Researcher: The target is a type II toxin-antitoxin system RelE/ParE family toxin from Verrucomicrobiota.

Target sequence: MKRKPSISGRAEADLTNQYRWYLDNAGEAVAERFLAEFDATVERLAQVPELGRRRRFRDPELTGLRSVAVRGRFGAHLIFYRASEAEVSIERVMHGSRDLPQRLREAPEGYPPHD

Starting minibinder sequence: SAEEAFEAFLRLRSRYREAAGAGNLDEAIAIARAIIDLLPDELARKFRRRLRKFESSIDPDDPERNMYYFRRFFFKLNVHASKALKAAVEAERQ

Structure prediction before any mutation:
């Protein structure tokens, strides 16, 4: 049975920052492909929420997280998510694996949004 | 002026966050259209086309999925609008 995907405010900011980086540094075609592969990965997670590896961080705020790499050429981007019987919640989207517990606790650039 | 357009964009973005958080897709679309109207002509035409494509894909039986994909459209609009309007402000200041 297919779960409903959702994206947290922090994950949306992560994704926005990564899209902006690709737009500025690699061009719109690459930025759009990154999003297409992200979307495809999320659709797969909705069908198979166990696809990602279980992460066992010491921080209790990070309990229950799973991670999966974005499809295709974007495998350095990790999707951090939690799943229930009804939903797949995208919690963060991180580039690279260094210092993940610290970086996962830190707010993304521009979050919460301010004018 | 470019600064007035940028200030209008910031207010509209704040209103978008409220509408999207409330699940109000009609209001969210209206806000996106208002943001698009602030953009240079070529960029505005691009995003009007993307918005029409999104609107043609709305499934009235799946409002949560509609909002999910609208947020995906909107963050692209936000990135492009921020860049274009900031550049216009900088150009006006020279």
């Amino acid at each position: 049975m297919k779960r409903k995907p959702s994206i947290s405010g922090r994950a949306e900011a992560d994704l926005t920052n990564q899209y902006r980086w690709y737009l500025d540094n690699a061009g719109e075609a690459v930025a759009e492909r990154f999003l297409a592969e992200f979307d495809a990965t999320v659709e797969r997670l909705a069908q198979v929420p166990e696809l990602g590896r279980r992460r066992r961080f010491r921080d209790p705020e990070l309990t229950g997280l799973r991670s999966v790499a974005v499809r295709g050429r974007f495998g350095a981007h990790l999707i951090f998510y939690r799943a229930s019987e009804a939903e797949v919640s995208i919690e963060r989207v991180m580039h690279g694996s260094r210092d993940l517990p610290q970086r996962l606790r830190e707010a993304p650039e521009g979050y919460p949004p301010h004018d | 002026s470019a600064e007035e357009a940028f200030e209008a964009f910031l207010r509209l973005r704040s209103r978008y966050r409220e509408a999207a958080g409330a699940g109000n897709l009609d209001e969210a679309i209206a806000i996106a259209r208002a943001i698009i109207d602030l953009l240079p002509d070529e960029l505005a035409r691009k995003f009007r086309r993307r918005l029409r494509k999104f609107e043609s894909s709305i499934d009235p039986d799946d409002p949560e999925r509609n909002m999910y994909y609208f947020r995906r459209f909107f963050f692209k609009l936000n990135v492009h609008a921020s860049k274009a309007l900031k550049a216009a402000v900088e150009a006006e200041r020279q």

Modeller: The structures are all computed, so every effect on binding is a prediction rather than a measurement.

Researcher: Are the binder substitutions R71Q and F75Y, made together in helix 4, favourable or unfavourable for binding?

Modeller: Unfavourable, by prediction. R71 forms a salt bridge with target E12, whereas Q71 only grazes target I7. F75 lies against target L15, T16, Y19 and L35, while tyrosine keeps L15 and shifts toward I7 and E12. Its hydroxyl may fit the original site poorly, but either substitution could be responsible. The starting design remains the reference.

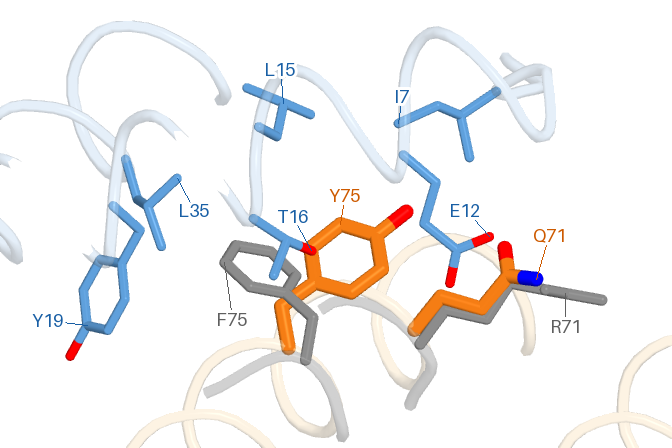
Binder R71Q and F75Y near target E12, L15 and Y19, with old side chains gray, new ones orange and target residues blue. Dashes in these pictures mark polar contacts in a single prediction; the discussion ignores those that don't recur across predictions.

Researcher: What happens to binding in the mutant with R71N and K76M?

Modeller: It is predicted to go up, and this becomes the reference. N71 gives up the salt bridge to target E12. M76, also in helix 4, still touches target E32 and L35 but loses the E32 bridge and the Y19 contact. Elsewhere, binder K46 gains a bridge to E32, and binder Y68 and R72 reach target P5 and I7. These adjustments may compensate, though this mutant cannot separate the substitutions.

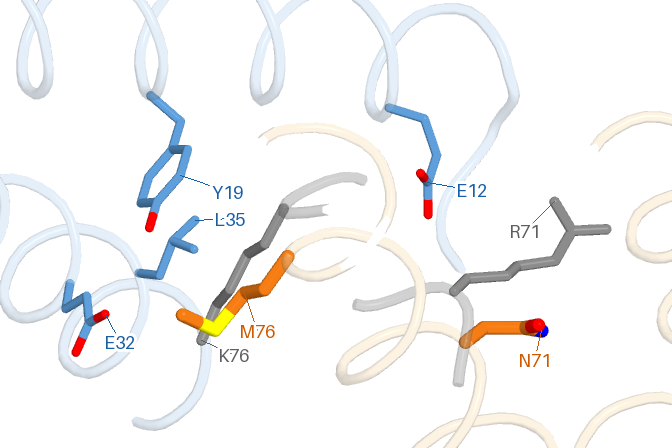
Binder R71N and K76M with target E12, Y19, E32 and L35.

Researcher: True or false: L10H, in helix 1, would cost the binder some binding.

Modeller: True, predicted binding falls. L10 has no lasting target contact in the reference, while histidine rests against D115 in a target loop. That added contact does not explain the loss.

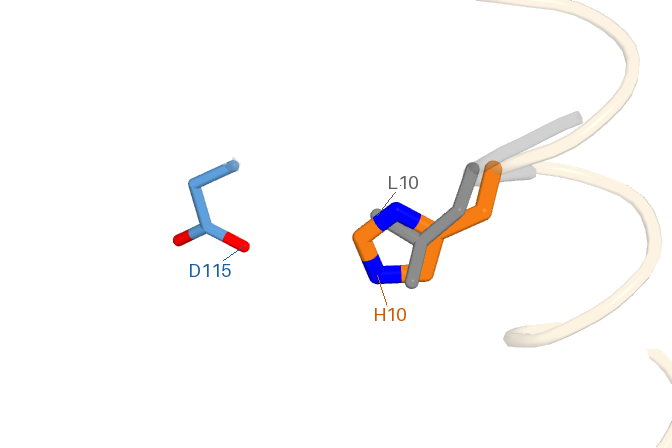
Binder L10H beside target D115.

Researcher: Does the R72M mutant lose affinity for the target?

Modeller: Yes, a large loss is predicted. Binder R72, in helix 4, touches target I7 and forms a salt bridge with D39. Methionine instead settles among target L15, L35 and F38. Those hydrophobic neighbours suit it chemically, but apparently cannot make up for the charge pair.

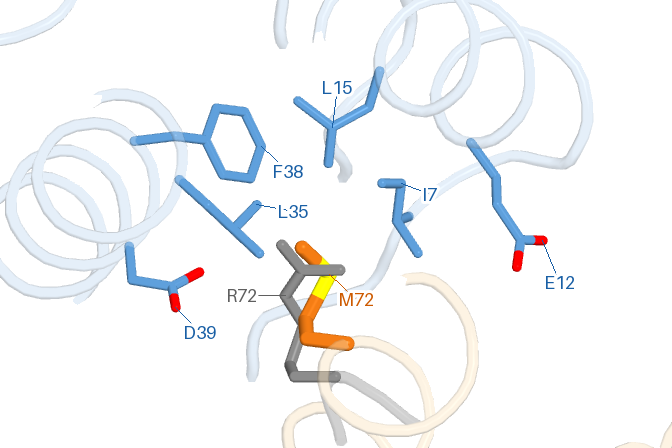
Binder R72M with target I7, L15, L35, F38 and D39.

Researcher: Does R72L make the binder–target association less stable?

Modeller: Yes, far less stable in the model. Leucine only brushes target L35, F38 and D39, and a new bridge from binder D62 to target K4 does not rescue it. Both hydrophobic replacements fare badly, which suggests that D39 needs a positive partner here.

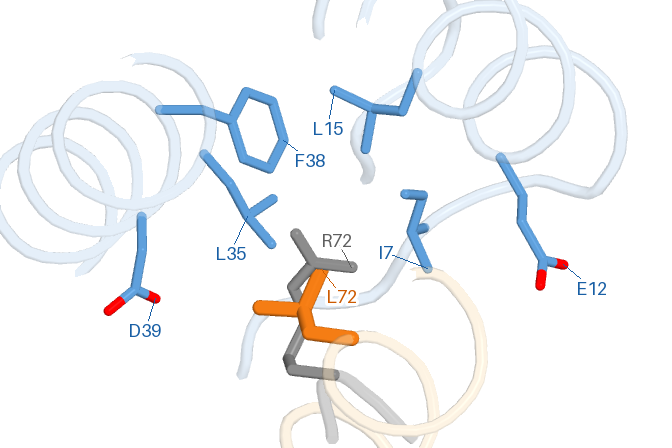
Binder R72L with target I7, L35, F38 and D39.

Researcher: Is F75Y combined with V79F favourable or unfavourable?

Modeller: Strongly unfavourable, as computed. In the reference, binder F75 and V79 sit a helical turn apart and both touch target Y19. The mutant cannot be placed reliably on the target, so its contacts are unknown. Two enlarged side chains may crowd the target helix, but that is only an inference.

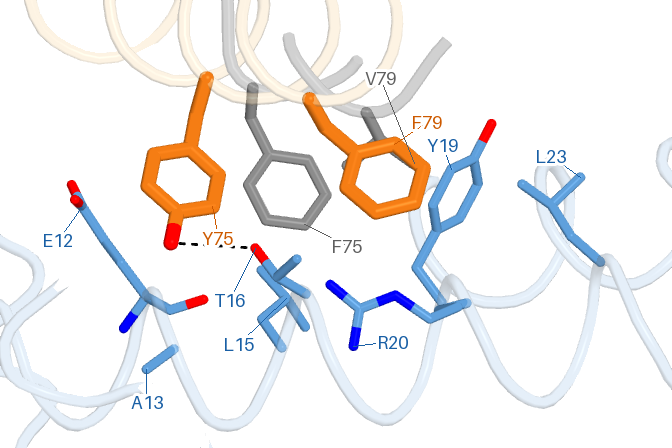
Binder F75Y and V79F with target L15, T16, Y19, R20 and L23.

Researcher: What happens to binding with Y69R and R72L together?

Modeller: It is expected to go down. Binder Y69, in helix 4, hydrogen bonds to target E43, and arginine there bridges both D39 and E43. L72 touches D39 but cannot pair with its charge. The loss is milder than with R72L alone, so R69 may partly replace the missing charge.

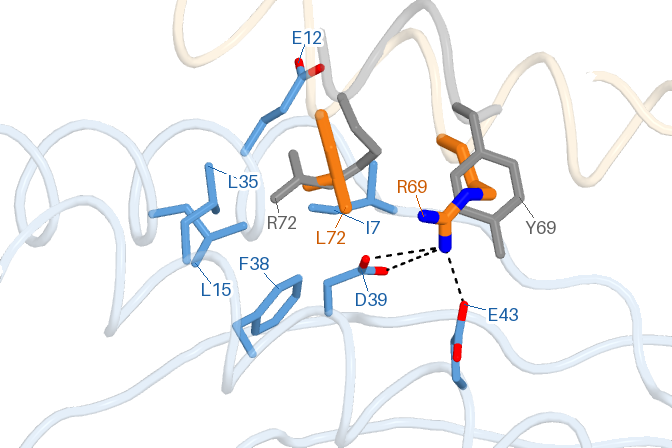
Binder Y69R and R72L with target L35, F38, D39 and E43.

Researcher: True or false: Y69E would cost the binder some binding.

Modeller: True, modelled binding weakens. Glutamate loses the tyrosine's hydrogen bond and packing with target E43 and finds no stable partner. A negative charge probably sits poorly near the acidic target residues D39 and E43.

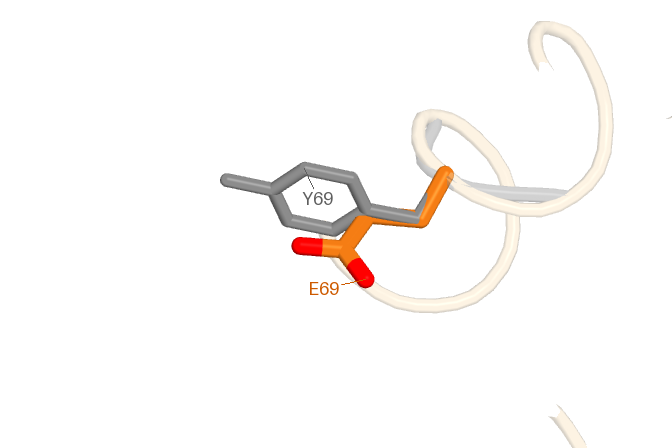
Binder Y69E, with the old binder overlaid on the new pose and no target residue close enough to draw.

Researcher: Does the V79K mutant lose affinity?

Modeller: Yes, predicted affinity drops sharply. Binder V79 rests against target Y19, while the lysine mutant has no dependable bound arrangement to inspect. A compact hydrophobic group plausibly suits that ring better than a long, charged one, especially with target R20 nearby.

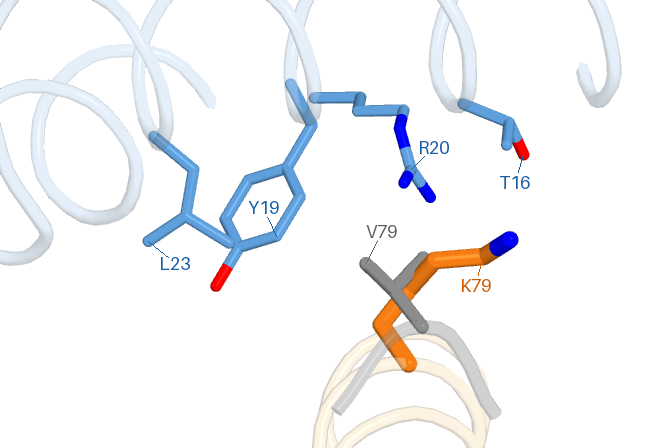
Binder V79K with target T16, Y19, R20 and L23.

Researcher: Do K46R, in helix 3, and V79L together make the association less stable?

Modeller: Yes, it is predicted to be less stable. R46 keeps the lysine's bridges to target E28 and E32, and L79 still touches target Y19, but binder F75 loses its contact with that ring. The larger leucine may disturb the local packing, although neither substitution is tested alone.

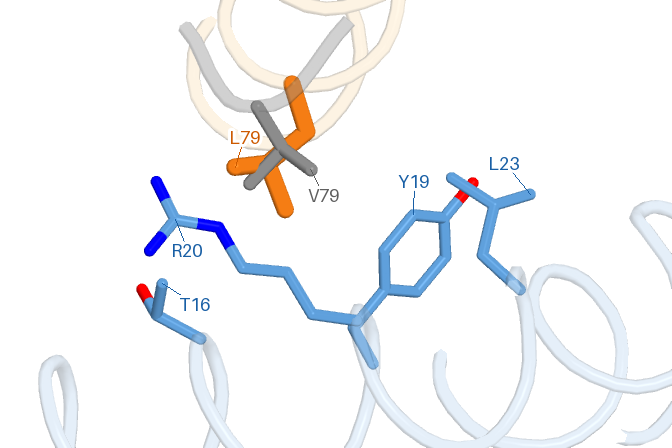
Binder V79L with target T16, Y19, R20 and L23.

Researcher: Is M76K, which restores the starting lysine, favourable or unfavourable?

Modeller: Favourable in the predictions, and this becomes the reference. Like methionine, lysine lies along target E32 and L35, but its charged tip adds a salt bridge to E32, while binder K46 loses its own. Combining packing and charge probably suits this spot. The design now differs from the start only by R71N, so that substitution helps on its own, for reasons the contacts leave unclear.

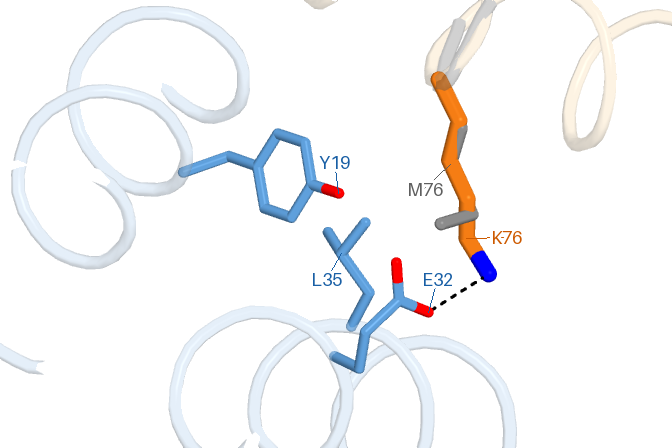
Binder M76K with target Y19, E32 and L35.

Researcher: What happens to binding in the E64Q mutant?

Modeller: It is predicted to fall a long way. Binder E64, in helix 4, forms a salt bridge with K4 on a target strand. Glutamine keeps the packing and hydrogen bonds to K4, but is neutral. With the shape so similar, the charge appears to be what matters.

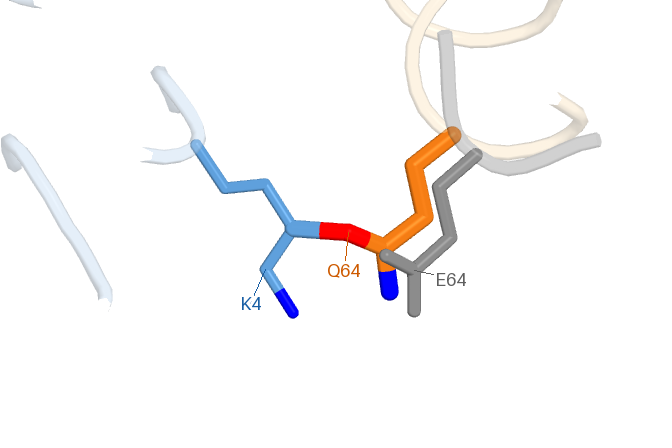
Binder E64Q beside target K4.

Researcher: True or false: K46E would cost the binder some binding.

Modeller: True, and the computed cost is large. Binder K46 pairs with target E28, whereas glutamate holds no steady contact. Reversing the charge removes that bridge and probably adds repulsion from target E28 and E32.

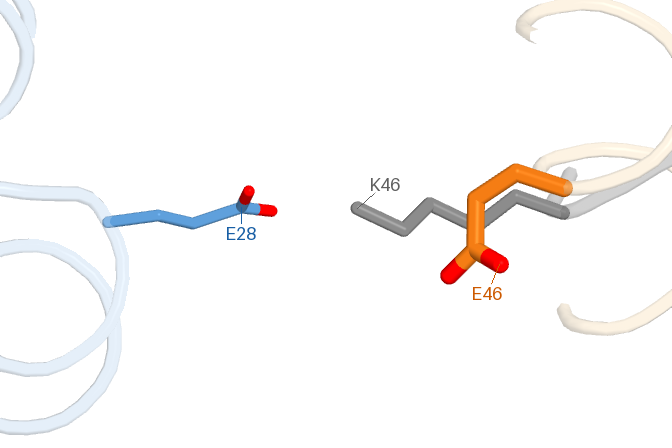
Binder K46E with target E28.

Researcher: With K76 in the reference, does the mutant carrying Y69R and R72L lose affinity?

Modeller: Yes, a great deal, by prediction. L72 again touches target D39 without the salt bridge. This time R69 finds no lasting partner, so the tyrosine's hydrogen bond to target E43 goes unreplaced. Any compensation from R69 seems to depend on the surrounding sequence.

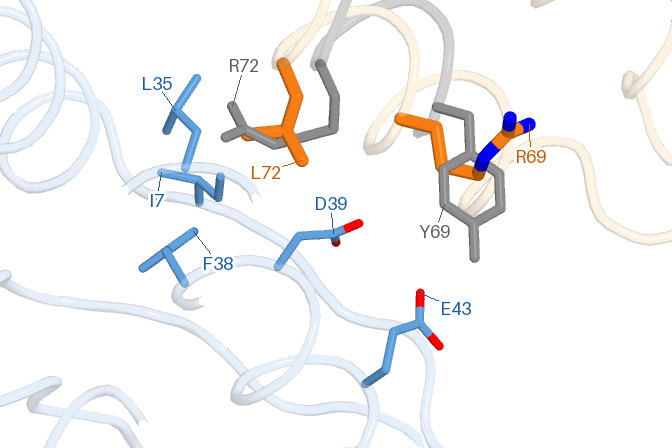
Binder Y69R and R72L with target I7, L35, F38, D39 and E43.

Researcher: Does F75Q make the association less stable?

Modeller: No, the modelled association becomes more stable, and this is the new reference. Phenylalanine contacts target L15, T16, Y19 and L35. Glutamine keeps L15 and T16 and adds hydrogen bonds to T16 and to both the side chain and backbone of target E12. Its amide seems to satisfy polar groups that a phenyl ring cannot. Binder S14 and R17 also gain contacts with target D115 and P113, and binder R65 bridges target E43.

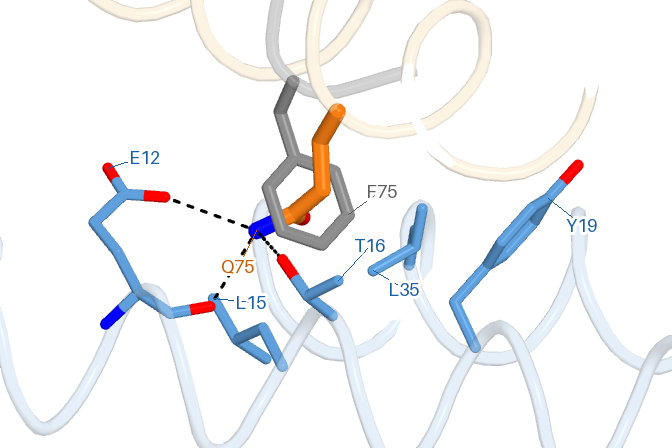
Binder F75Q with target E12, L15, T16, Y19 and L35.

Researcher: Is Q75N favourable or unfavourable for binding?

Modeller: Unfavourable, according to the model. Asparagine still hydrogen bonds to target E12, but loses the bonds to its backbone and to T16, along with the packing against L15 and T16. Binder Y68 also lets go of target D39. One methylene shorter, the side chain probably lacks the necessary reach.

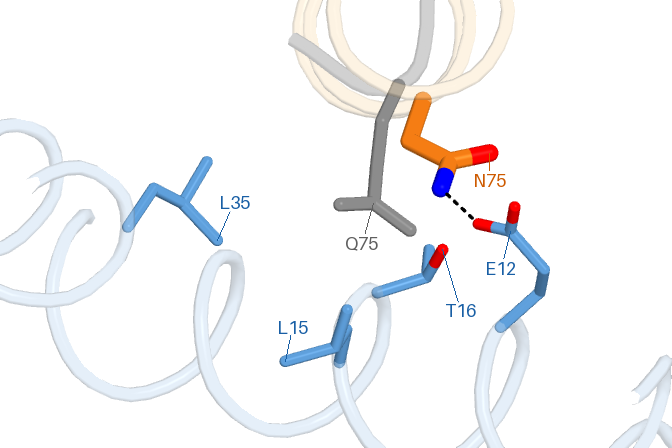
Binder Q75N with target E12, L15, T16 and L35.

Researcher: What happens to binding in the S82E mutant?

Modeller: It is expected to stay about the same, so the reference is unchanged. Binder S82, in helix 4, has no regular target partner, while glutamate forms a salt bridge with target R20. The cost of shedding water and ordering two flexible side chains may cancel the attraction.

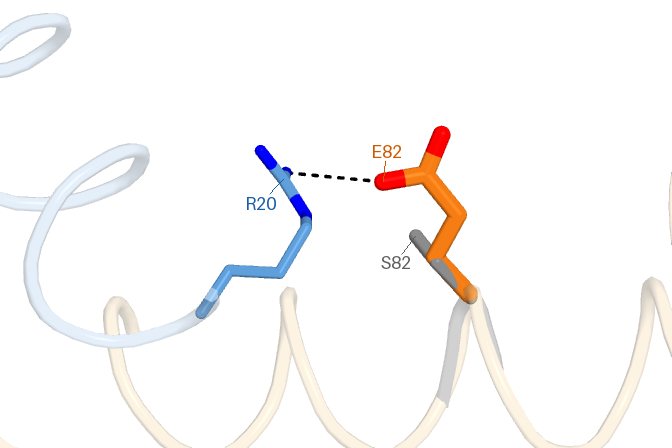
Binder S82E beside target R20.

Researcher: Which design is best overall?

Modeller: The one carrying R71N and F75Q, with lysine back at position 76. Its predicted binding is far better than the start's, and its interface is modelled with confidence.

Final sequence: SAEEAFEAFLRLRSRYREAAGAGNLDEAIAIARAIIDLLPDELARKFRRRLRKFESSIDPDDPERNMYYFNRFFQKLNVHASKALKAAVEAERQ

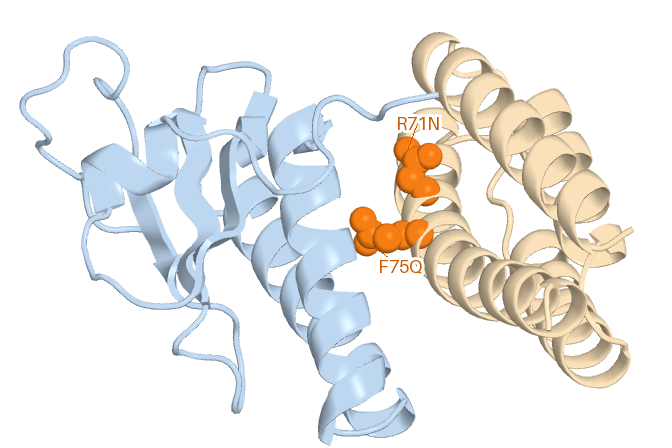
The whole final complex, with the target pale blue, the binder pale orange and side chains that differ from the start as orange spheres.

Researcher: What does this target want from a binder?

Modeller: The predictions favour an interface carried by binder helix 4, with charges matched to the target's. Binder R72 faces target D39, K76 faces E32, and K46 reaches from helix 3 to E28, while target K4 prefers a negative partner at binder position 64. At binder position 75, glutamine does best among the residues tried, probably because it both packs and reaches target E12 and T16. The predictions also favour asparagine over arginine at 71, tyrosine at 69 beside target E43, and compact valine at 79 against target Y19. Binder R17, R50, R65, Y68, H80 and K83 make further contacts, though their importance is untested.

They disfavour hydrophobic replacements for binder R72, neutralising E64, glutamate at 46 or 69, histidine at 10, shortening Q75, and lysine at 79. Tyrosine at 75 and larger hydrophobic residues at 79 also look unpromising, but appear only in paired substitutions. An extra contact, even a salt bridge, does not by itself improve predicted binding.